Designing a nanobody against an archaeal zinc ribbon protein

How can a binder cover oily side chains while also satisfying the polar groups around them? That is the problem posed by this target, a putative zinc ribbon domain-containing protein from Archaea, or possibly one domain of it. Its site mixes phenylalanines with charged residues and exposed backbone. Every structure and every effect on binding here is computed by a prediction model, not measured.

Target sequence: MEGNPCESCNRPMHSEKNHGGGFAGNPYCDFCTDGDGNLNSFEEIRKGMVDFAVSRDDIGTREAQEVANQHLRKMPAWRHLYEAE

Starting nanobody: QVQLQESGGGLVQAGGSLRLSCAASEHPEGIYGAGWFRQAPGKEREFVAAIALFGGSTYYADSVKGRFTISRDNAKRTQYLQMSSLKPEDTAVYYCAALSIDGSLTSPEEYAYWGQGTQVTVSS

A model of the two together, with the target as the first chain:
């Protein structure tokens, strides 16, 4: 299976086990969902992406927040949160 | 090559608490998840807890839910396992591990890097 992108984080989902809850119909991956396949809150996901950018890119929190927001505003799950101005 | 180092193991009374740590000196390329596994003598290595390095998800084995908490300090590149309400059956060598983007968080065969292990012994 081609890696369908997670609609929360854009991670490619190459197999059924990469999908939340292990169900290939779930548009969200196991990184972004709980054990039942339910999408985590925006706050949890954004915090995780900020923390990841700090770790991987060795950048400060303010810069990491900008990187995370630039990514998340493109995601089907989250872009509506950025349209409020 | 990535090196993972556990610490914080030891002897503790039943009902007690321990916090395990696992540190890496730098973020290894291609790593997006972190996990804890354990192995008691004569048994197969079993999943304990995992955390996605982005996306926010945590997963726990049923046997530890409500008692153990995984967390990560990304600035220090360190993951933690806070263990509470410990039972004698929690006695094992605990291993930390690092997962690639393609791997499932709960599947040990998909973890790319492993620590040396730290002994946790829970006395009754």
């Amino acid at each position: 299976m081609e890696g369908n992108p997670c609609e929360s984080c854009n991670r490619p989902m190459h197999s059924e086990k990469n999908h939340g809850g292990g169900f290939a119909g779930n548009p969200y991956c196991d990184f972004c969902t709980d054990g039942d396949g339910n999408l985590n809150s925006f706050e949890e996901i954004r915090k995780g992406m900020v923390d990841f950018a700090v770790s991987r890119d060795d950048i400060g929190t303010r810069e990491a927040q900008e990187v995370a927001n630039q990514h998340l505003r493109k995601m089907p799950a989250w872009r509506h949160l950025y349209e409020a101005e | 090559q990535v090196q993972l180092q556990e610490s914080g193991g030891g002897l503790v009374q039943a009902g007690g608490s321990l916090r395990l740590s696992c540190a890496a000196s730098e973020h290894p390329e291609g790593i997006y998840g972190a996990g804890w596994f354990r192995q008691a003598p004569g048994k197969e290595r079993e999943f304990v807890a995992a955390i996605a390095l982005f996306g926010g998800s945590t997963y726990y084995a049923d046997s530890v839910k409500g008692r153990f908490t995984i967390s990560r300090d990304n600035a220090k590149r360190t993951q933690y396992l806070q263990m509470s309400s410990l039972k004698p059956e929690d006695t094992a060598v605990y291993y930390c591990a690092a997962l690639s983007i393609d791997g499932s968080l709960t599947s040990p065969e998909e973890y790319a890097y492993w620590g040396q292990g730290t002994q946790v012994t829970v006395s009754s």

Residues are numbered sequentially along each chain, without an antibody numbering scheme. Every edit is to the binder, and each step is compared with the incumbent, the best design so far.

Step 1. Binder I31 in CDR1 grazes target F52, and the backbone of G103 in CDR3 hydrogen-bonds to target R11. Do I31→L and G103→E reduce affinity? Prediction: Yes, affinity seems to decrease sharply. The model finds no reliable binding pose, and the starting design stays. Glutamate may crowd a position that had no side chain, though this pair cannot separate the two edits.

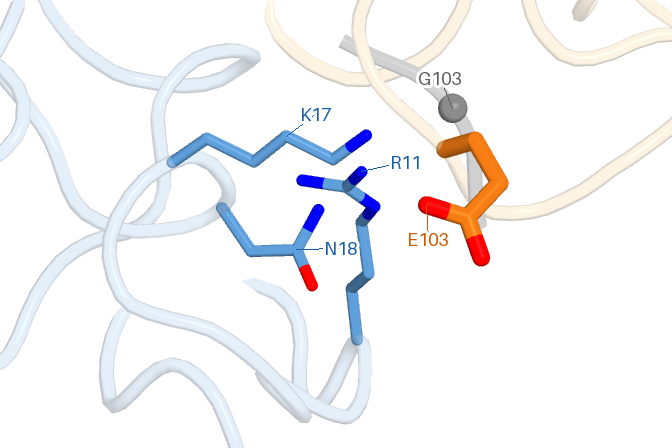
G103→E near target R11, K17 and N18, with the old side chain gray, the new one orange and target residues blue, as in all close-ups. Dashes in these pictures mark polar contacts in a single prediction; the discussion ignores those that don't recur across predictions.

Step 2. Binder S57 in CDR2 hydrogen-bonds to target N40 and the target backbone from D30 to T33. Both it and L99 in CDR3 lie against target F31. What's the effect of S57→T and L99→F on binding? Prediction: Strongly negative. No dependable pose emerges, and both are dropped. Each adds bulk beside target F31, where room may be scarce.

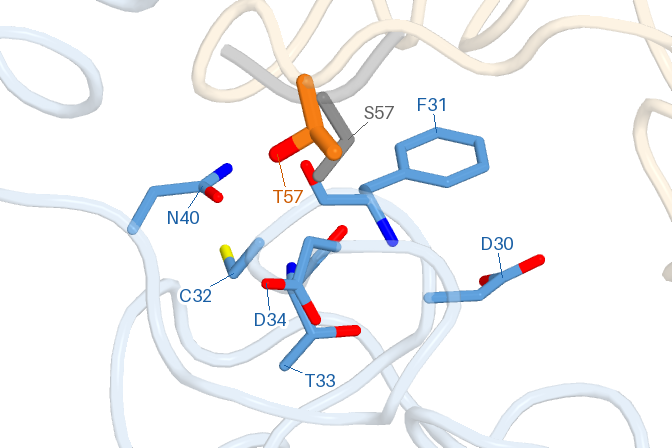
S57→T, laid onto the earlier design's pose, with target D30 to D34 and N40.

Step 3. Binder L53 in CDR2 rests on target F52, and S104 in CDR3 on target K17. How would binding shift with L53→F and S104→A? Prediction: It would probably strengthen. Both edits enter the new incumbent, with the same partners as before. Phenylalanine may fit its aromatic neighbor better, and alanine may suit the lysine's hydrocarbon stem, but either could account for the gain.

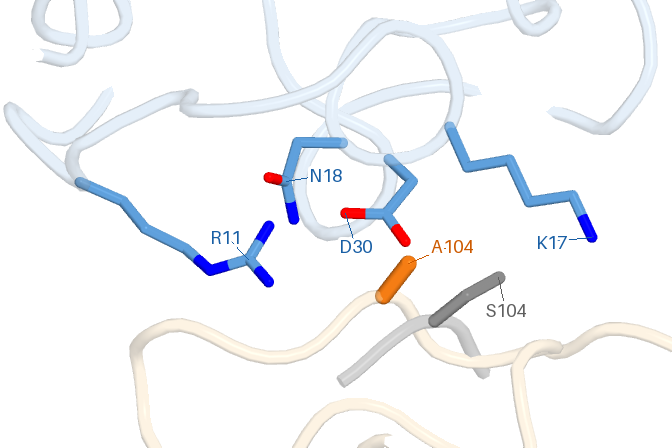
S104→A with target R11, K17, N18 and D30.

Step 4. In CDR3, binder L105 covers target D30 and F31 and hydrogen-bonds to D30 through its backbone, while S107 brushes target K17. Do L105→M and S107→R reduce affinity? Prediction: Yes, affinity seems to decrease, so the incumbent stands. Methionine keeps the packing but loses the hydrogen bond, and arginine brings positive charge close to target K17. These likely costs seem to outweigh a new salt bridge between binder E110 and that lysine.

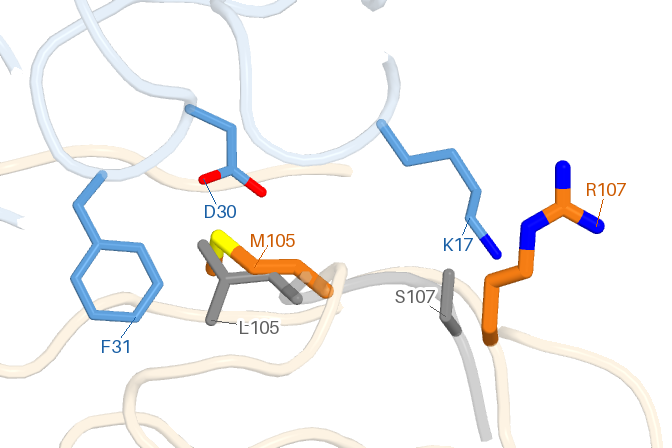
L105→M and S107→R with target K17, D30 and F31.

Step 5. Binder H27 in CDR1 leans on target R56. What's the effect of H27→N on binding? Prediction: Neutral. The incumbent keeps histidine. Asparagine only skims target S55 and R56, suggesting that the ring's contact contributes little.

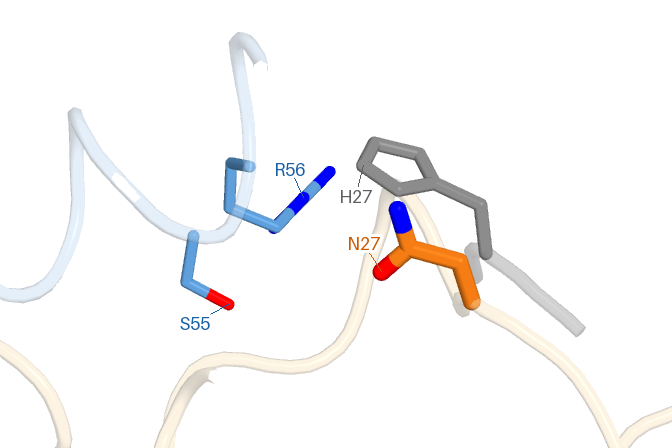
H27→N with target S55 and R56.

Step 6. Binder Y32 in CDR1 contacts target F31 and F52, and the backbone of G55 in CDR2 hydrogen-bonds to target N40. How would binding shift with Y32→F and G55→S? Prediction: It would likely weaken, and neither is kept. Binder F32 holds both aromatic partners and adds target R56. The new serine bonds to the backbone of target F31, and the link to N40 disappears. Binder F54 gains contacts, but binder S57 loses its packing on target F31 and its bond to D30, so CDR2 may be settling less favorably.

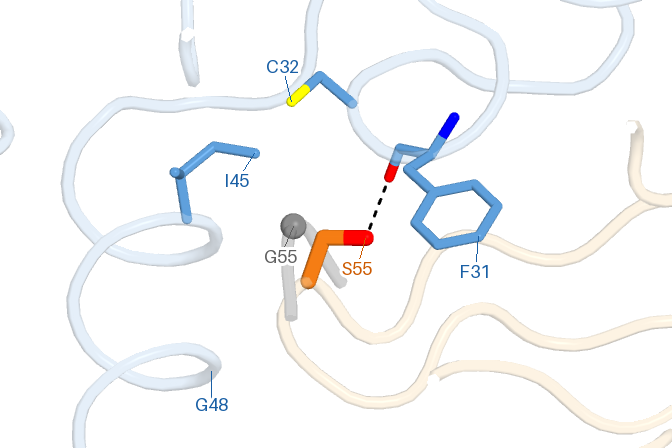
G55→S with target F31, C32, I45 and G48.

Step 7. In CDR3, binder S100 has no lasting target contact, while I101 lies along target R11 and bonds to it through the backbone. Do S100→G and I101→L reduce affinity? Prediction: No, affinity seems to increase, and both join the incumbent. Leucine keeps the R11 contacts and also reaches target P12, perhaps because it branches farther from the backbone. Glycine makes no steady contact, though it could help the loop bend.

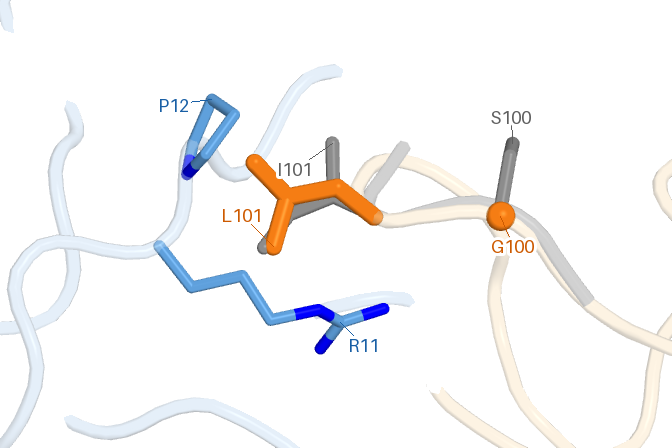
I101→L and S100→G with target R11 and P12.

Step 8. In CDR2, binder A52 and S57 both touch target F31, and the serine bonds to target N40 and nearby backbone. What's the effect of A52→D and S57→I on binding? Prediction: Strongly negative. The model cannot place this variant with confidence, and it is discarded. A charge against an aromatic ring and a branched side chain against backbone are both plausible causes.

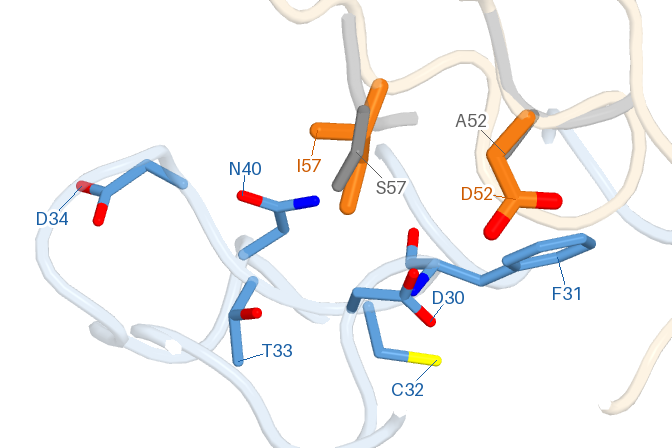
S57→I and A52→D, laid onto the earlier design's pose, with target D30 to D34 and N40.

Step 9. Binder A52 presents just a methyl group to target F31. How would binding shift with A52→K alone? Prediction: It would likely weaken greatly. No reliable pose remains, so alanine stays. This single edit suggests that the space beside target F31 cannot take a long, charged side chain.

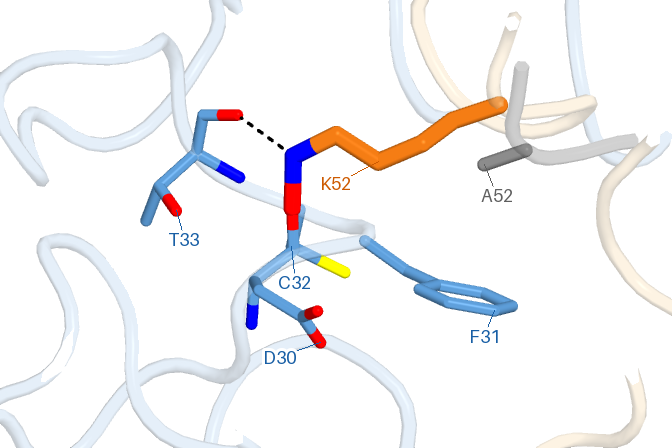
A52→K with target D30, F31, C32 and T33.

Step 10. Binder G33 in CDR1 lightly touches target F31, and binder G55 makes its backbone bond to target N40. Do G33→L and G55→Y reduce affinity? Prediction: Yes, affinity seems to fall steeply. The pose becomes uncertain, and both glycines are retained. Either large side chain could obstruct the close approach that glycine allows.

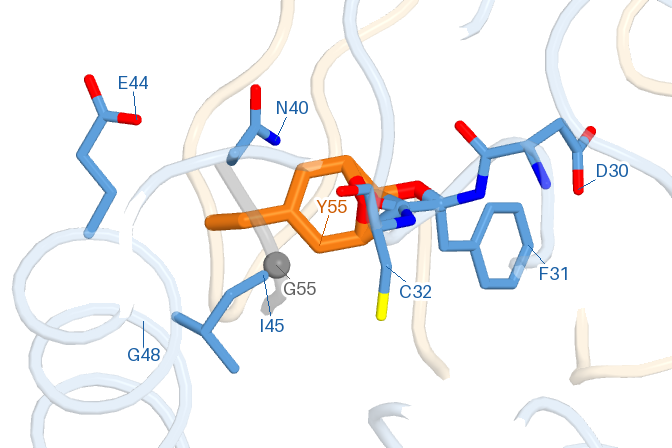
G55→Y with target D30, F31, C32, N40, E44, I45 and G48.

Step 11. Binder F53 meets target F52, while D102 in CDR3 lies against target H14 and bonds through its backbone to target N18. What's the effect of F53→I and D102→N on binding? Prediction: Negative, leaving the incumbent unchanged. Both replacements keep their partners. Elsewhere, binder Y59 gains contacts, but binder G55 and S57 lose bonds to target N40 and D30, respectively. Removing the ring or the charge may matter, but the contacts do not show which.

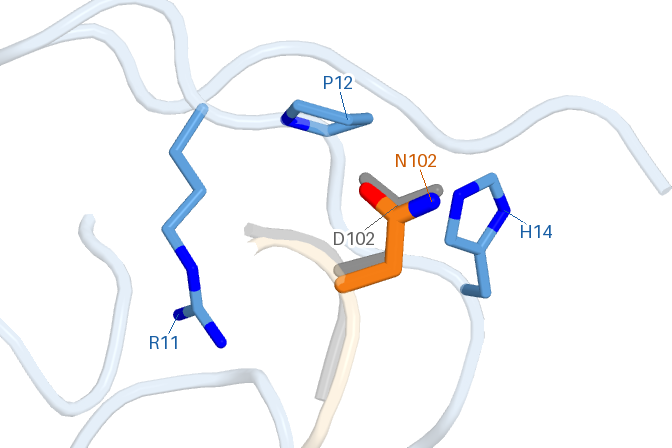
D102→N with target R11, P12 and H14.

Step 12. Binder Y59 in CDR2 rests on target D30 and bonds to the backbone of D30 and T33, while binder G103 bonds to target R11. How would binding shift with Y59→R and G103→W? Prediction: It would likely weaken greatly, and both are dropped. Arginine keeps the backbone bonds, with its packing moved to target D34 and G35, and tryptophan keeps the R11 bond. However, binder L101 leaves target P12 and binder A104 leaves target N18, hinting that added bulk displaces CDR3.

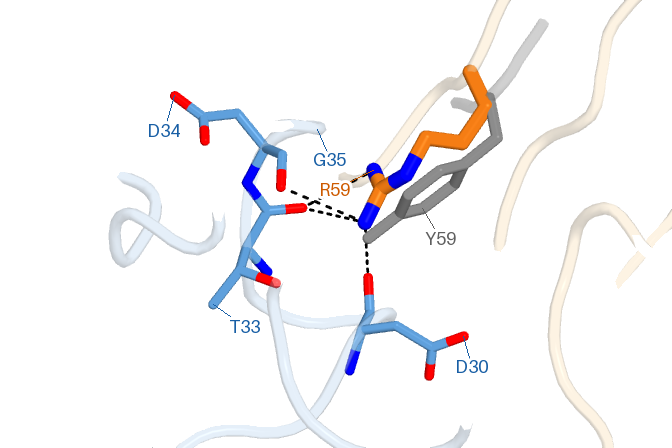
Y59→R with target D30, T33, D34 and G35.

Step 13. Binder F53 sits against target F52, and binder L101 spans target R11 and P12. Do F53→W and L101→I reduce affinity? Prediction: Yes, affinity seems to decrease, so the incumbent holds. Tryptophan finds no new partner, isoleucine gives up target P12, and binder A104 loses target N18. This fits a preference for leucine at 101, although the larger ring may share the blame.

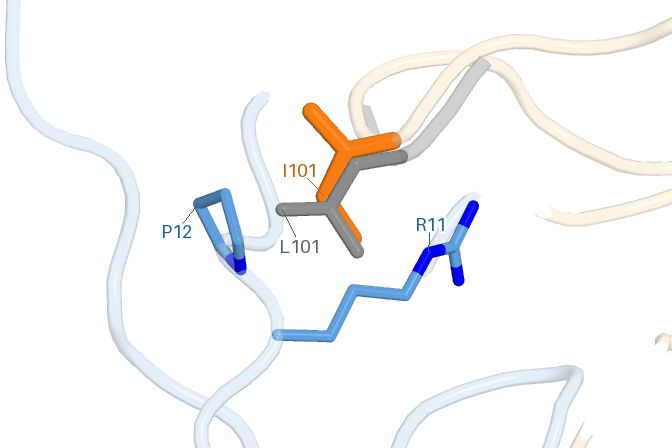
L101→I with target R11 and P12.

Step 14. In the incumbent, binder H27 touches target R56 and bonds to its backbone, while binder I31 grazes target F52. What's the effect of H27→N and I31→L on binding? Prediction: Neutral, and neither is adopted. Asparagine has no lasting contact, and leucine only brushes target F52 and R56. That leucine is tolerated here points to G103→E as the likelier cause of the loss in step 1.

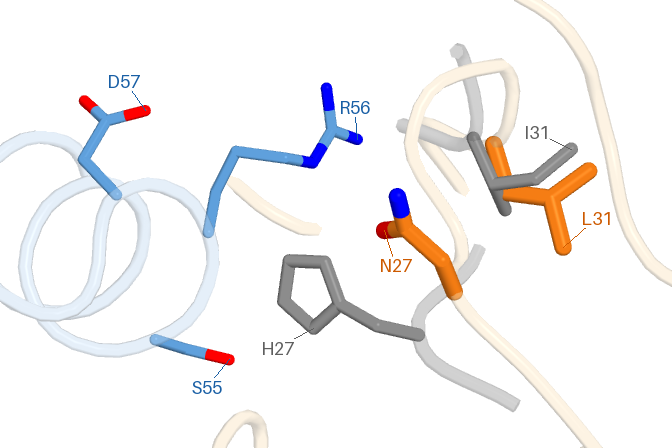
H27→N and I31→L with target S55, R56 and D57.

Step 15. Binder A52 touches target F31, and binder L101 lies across target R11 and P12. How would binding shift with A52→S and L101→P? Prediction: It would likely weaken, so both are set aside. Serine keeps its contact and adds a bond to the backbone of target F31. Proline retains the backbone bond to target R11 but packs against neither R11 nor P12, which may explain the decline.

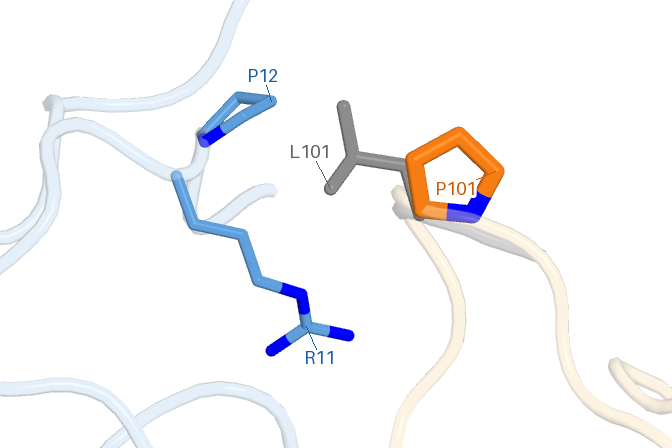
L101→P with target R11 and P12.

Step 16. Binder H27 offers target R56 both a ring and a hydrogen bond. Does H27→F reduce affinity? Prediction: No, affinity seems steady, and the incumbent remains. Phenylalanine makes no persistent contact. With asparagine also tolerated, this position appears to carry little of the interface.

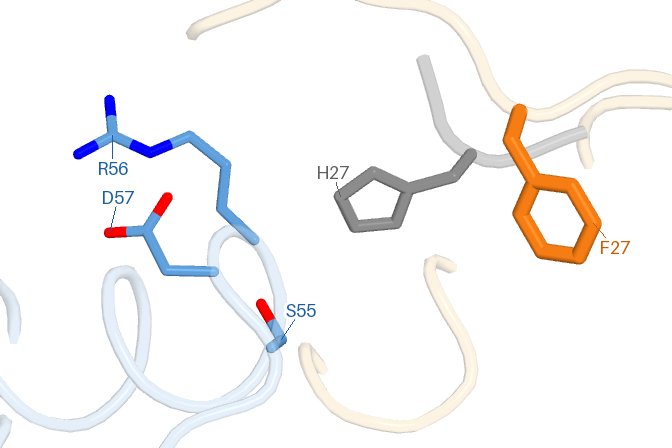
H27→F with target S55, R56 and D57.

Step 17. Binder Y32 contacts target F31 and F52 and, in the incumbent, hydrogen-bonds to target R56. What's the effect of Y32→F alone on binding? Prediction: Neutral, so tyrosine stays. Phenylalanine touches the same residues without the hydrogen bond. The hydroxyl thus seems dispensable, making G55→S the likelier problem in step 6.

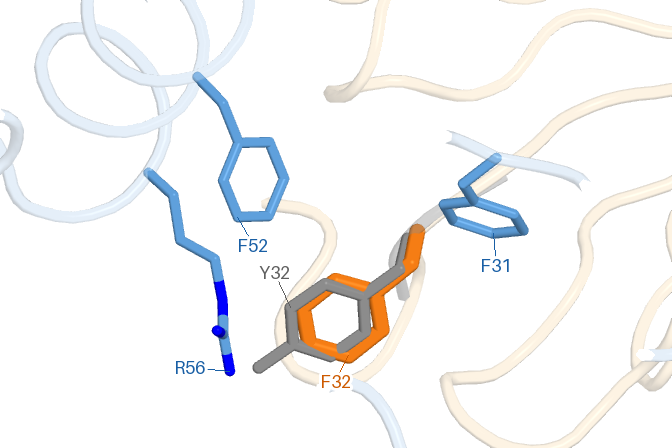
Y32→F with target F31, F52 and R56.

Step 18. Binder L99 abuts target F31, and the backbone of binder G103 bonds to target R11. How would binding shift with L99→W and G103→E? Prediction: It would likely weaken greatly. No credible pose appears, and neither edit survives. Every variant enlarging position 99 or 103 has fared badly, which suggests crowding, though none makes such a change alone.

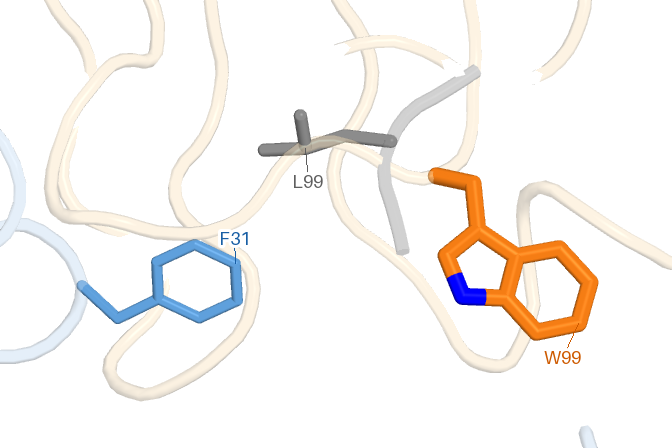
L99→W, laid onto the earlier design's pose, with target F31.

Step 19. Binder S57 touches target F31 and hydrogen-bonds to target N40 and the backbone of D30, F31 and T33. Does S57→G reduce affinity? Prediction: No, affinity seems to increase, and this becomes the incumbent. Glycine forms a backbone-to-backbone bond with target F31, and binder G56 picks up target N40. Binder Y59 trades its bonds to the backbone of target D30 and T33 for bonds to the G21 backbone and the T33 side chain. Removing a side chain may let CDR2 seat better, consistent with the poor showing of the threonine and isoleucine variants.

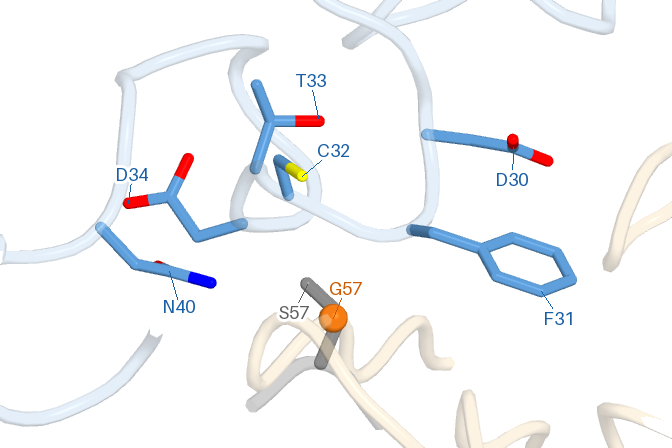
S57→G with target D30 to D34 and N40.

The best design overall carries L53→F, S57→G, S100→G, I101→L and S104→A. It is predicted to bind far better than the start, with moderate confidence in the modelled interface.

Final nanobody: QVQLQESGGGLVQAGGSLRLSCAASEHPEGIYGAGWFRQAPGKEREFVAAIAFFGGGTYYADSVKGRFTISRDNAKRTQYLQMSSLKPEDTAVYYCAALGLDGALTSPEEYAYWGQGTQVTVSS

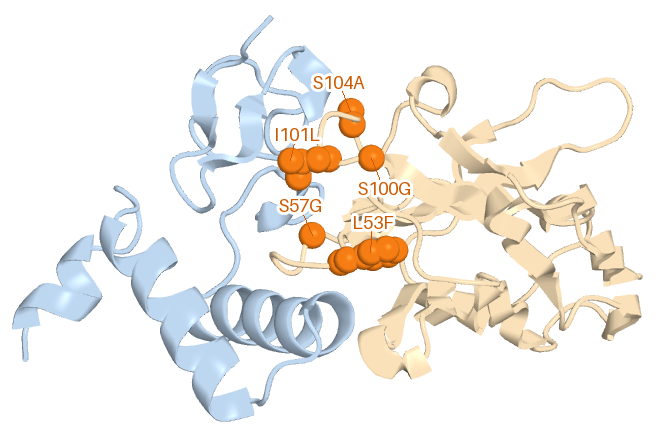
The whole final complex, with the target pale blue, the binder pale orange and side chains that differ from the start as orange spheres.

What does this target want? The predictions favor nonpolar cover for its F31 and F52. Binder Y32, A52, F54, L99 and L105 surround target F31, while binder Y32, F53 and F54 meet target F52. Position 32 takes either tyrosine or phenylalanine, and position 52 appears to need a small side chain. Phenylalanine at 53 and leucine at 101 do best, though both are tested only alongside other edits.

At the polar margins, the predictions favor bonds made by the binder's backbone: glycines 55 to 57 against target N40 and F31, L101 and G103 against target R11, and D102 against target N18. Binder Y59 adds side-chain bonds around target T33, and the small A104 sits against target K17 and N18. Binder positions 27 and 31 appear forgiving. The changes to avoid, mostly inferred from paired edits, are added bulk at binder 33, 55, 57, 99 and 103, charge at binder 52, and positive charge beside target K17.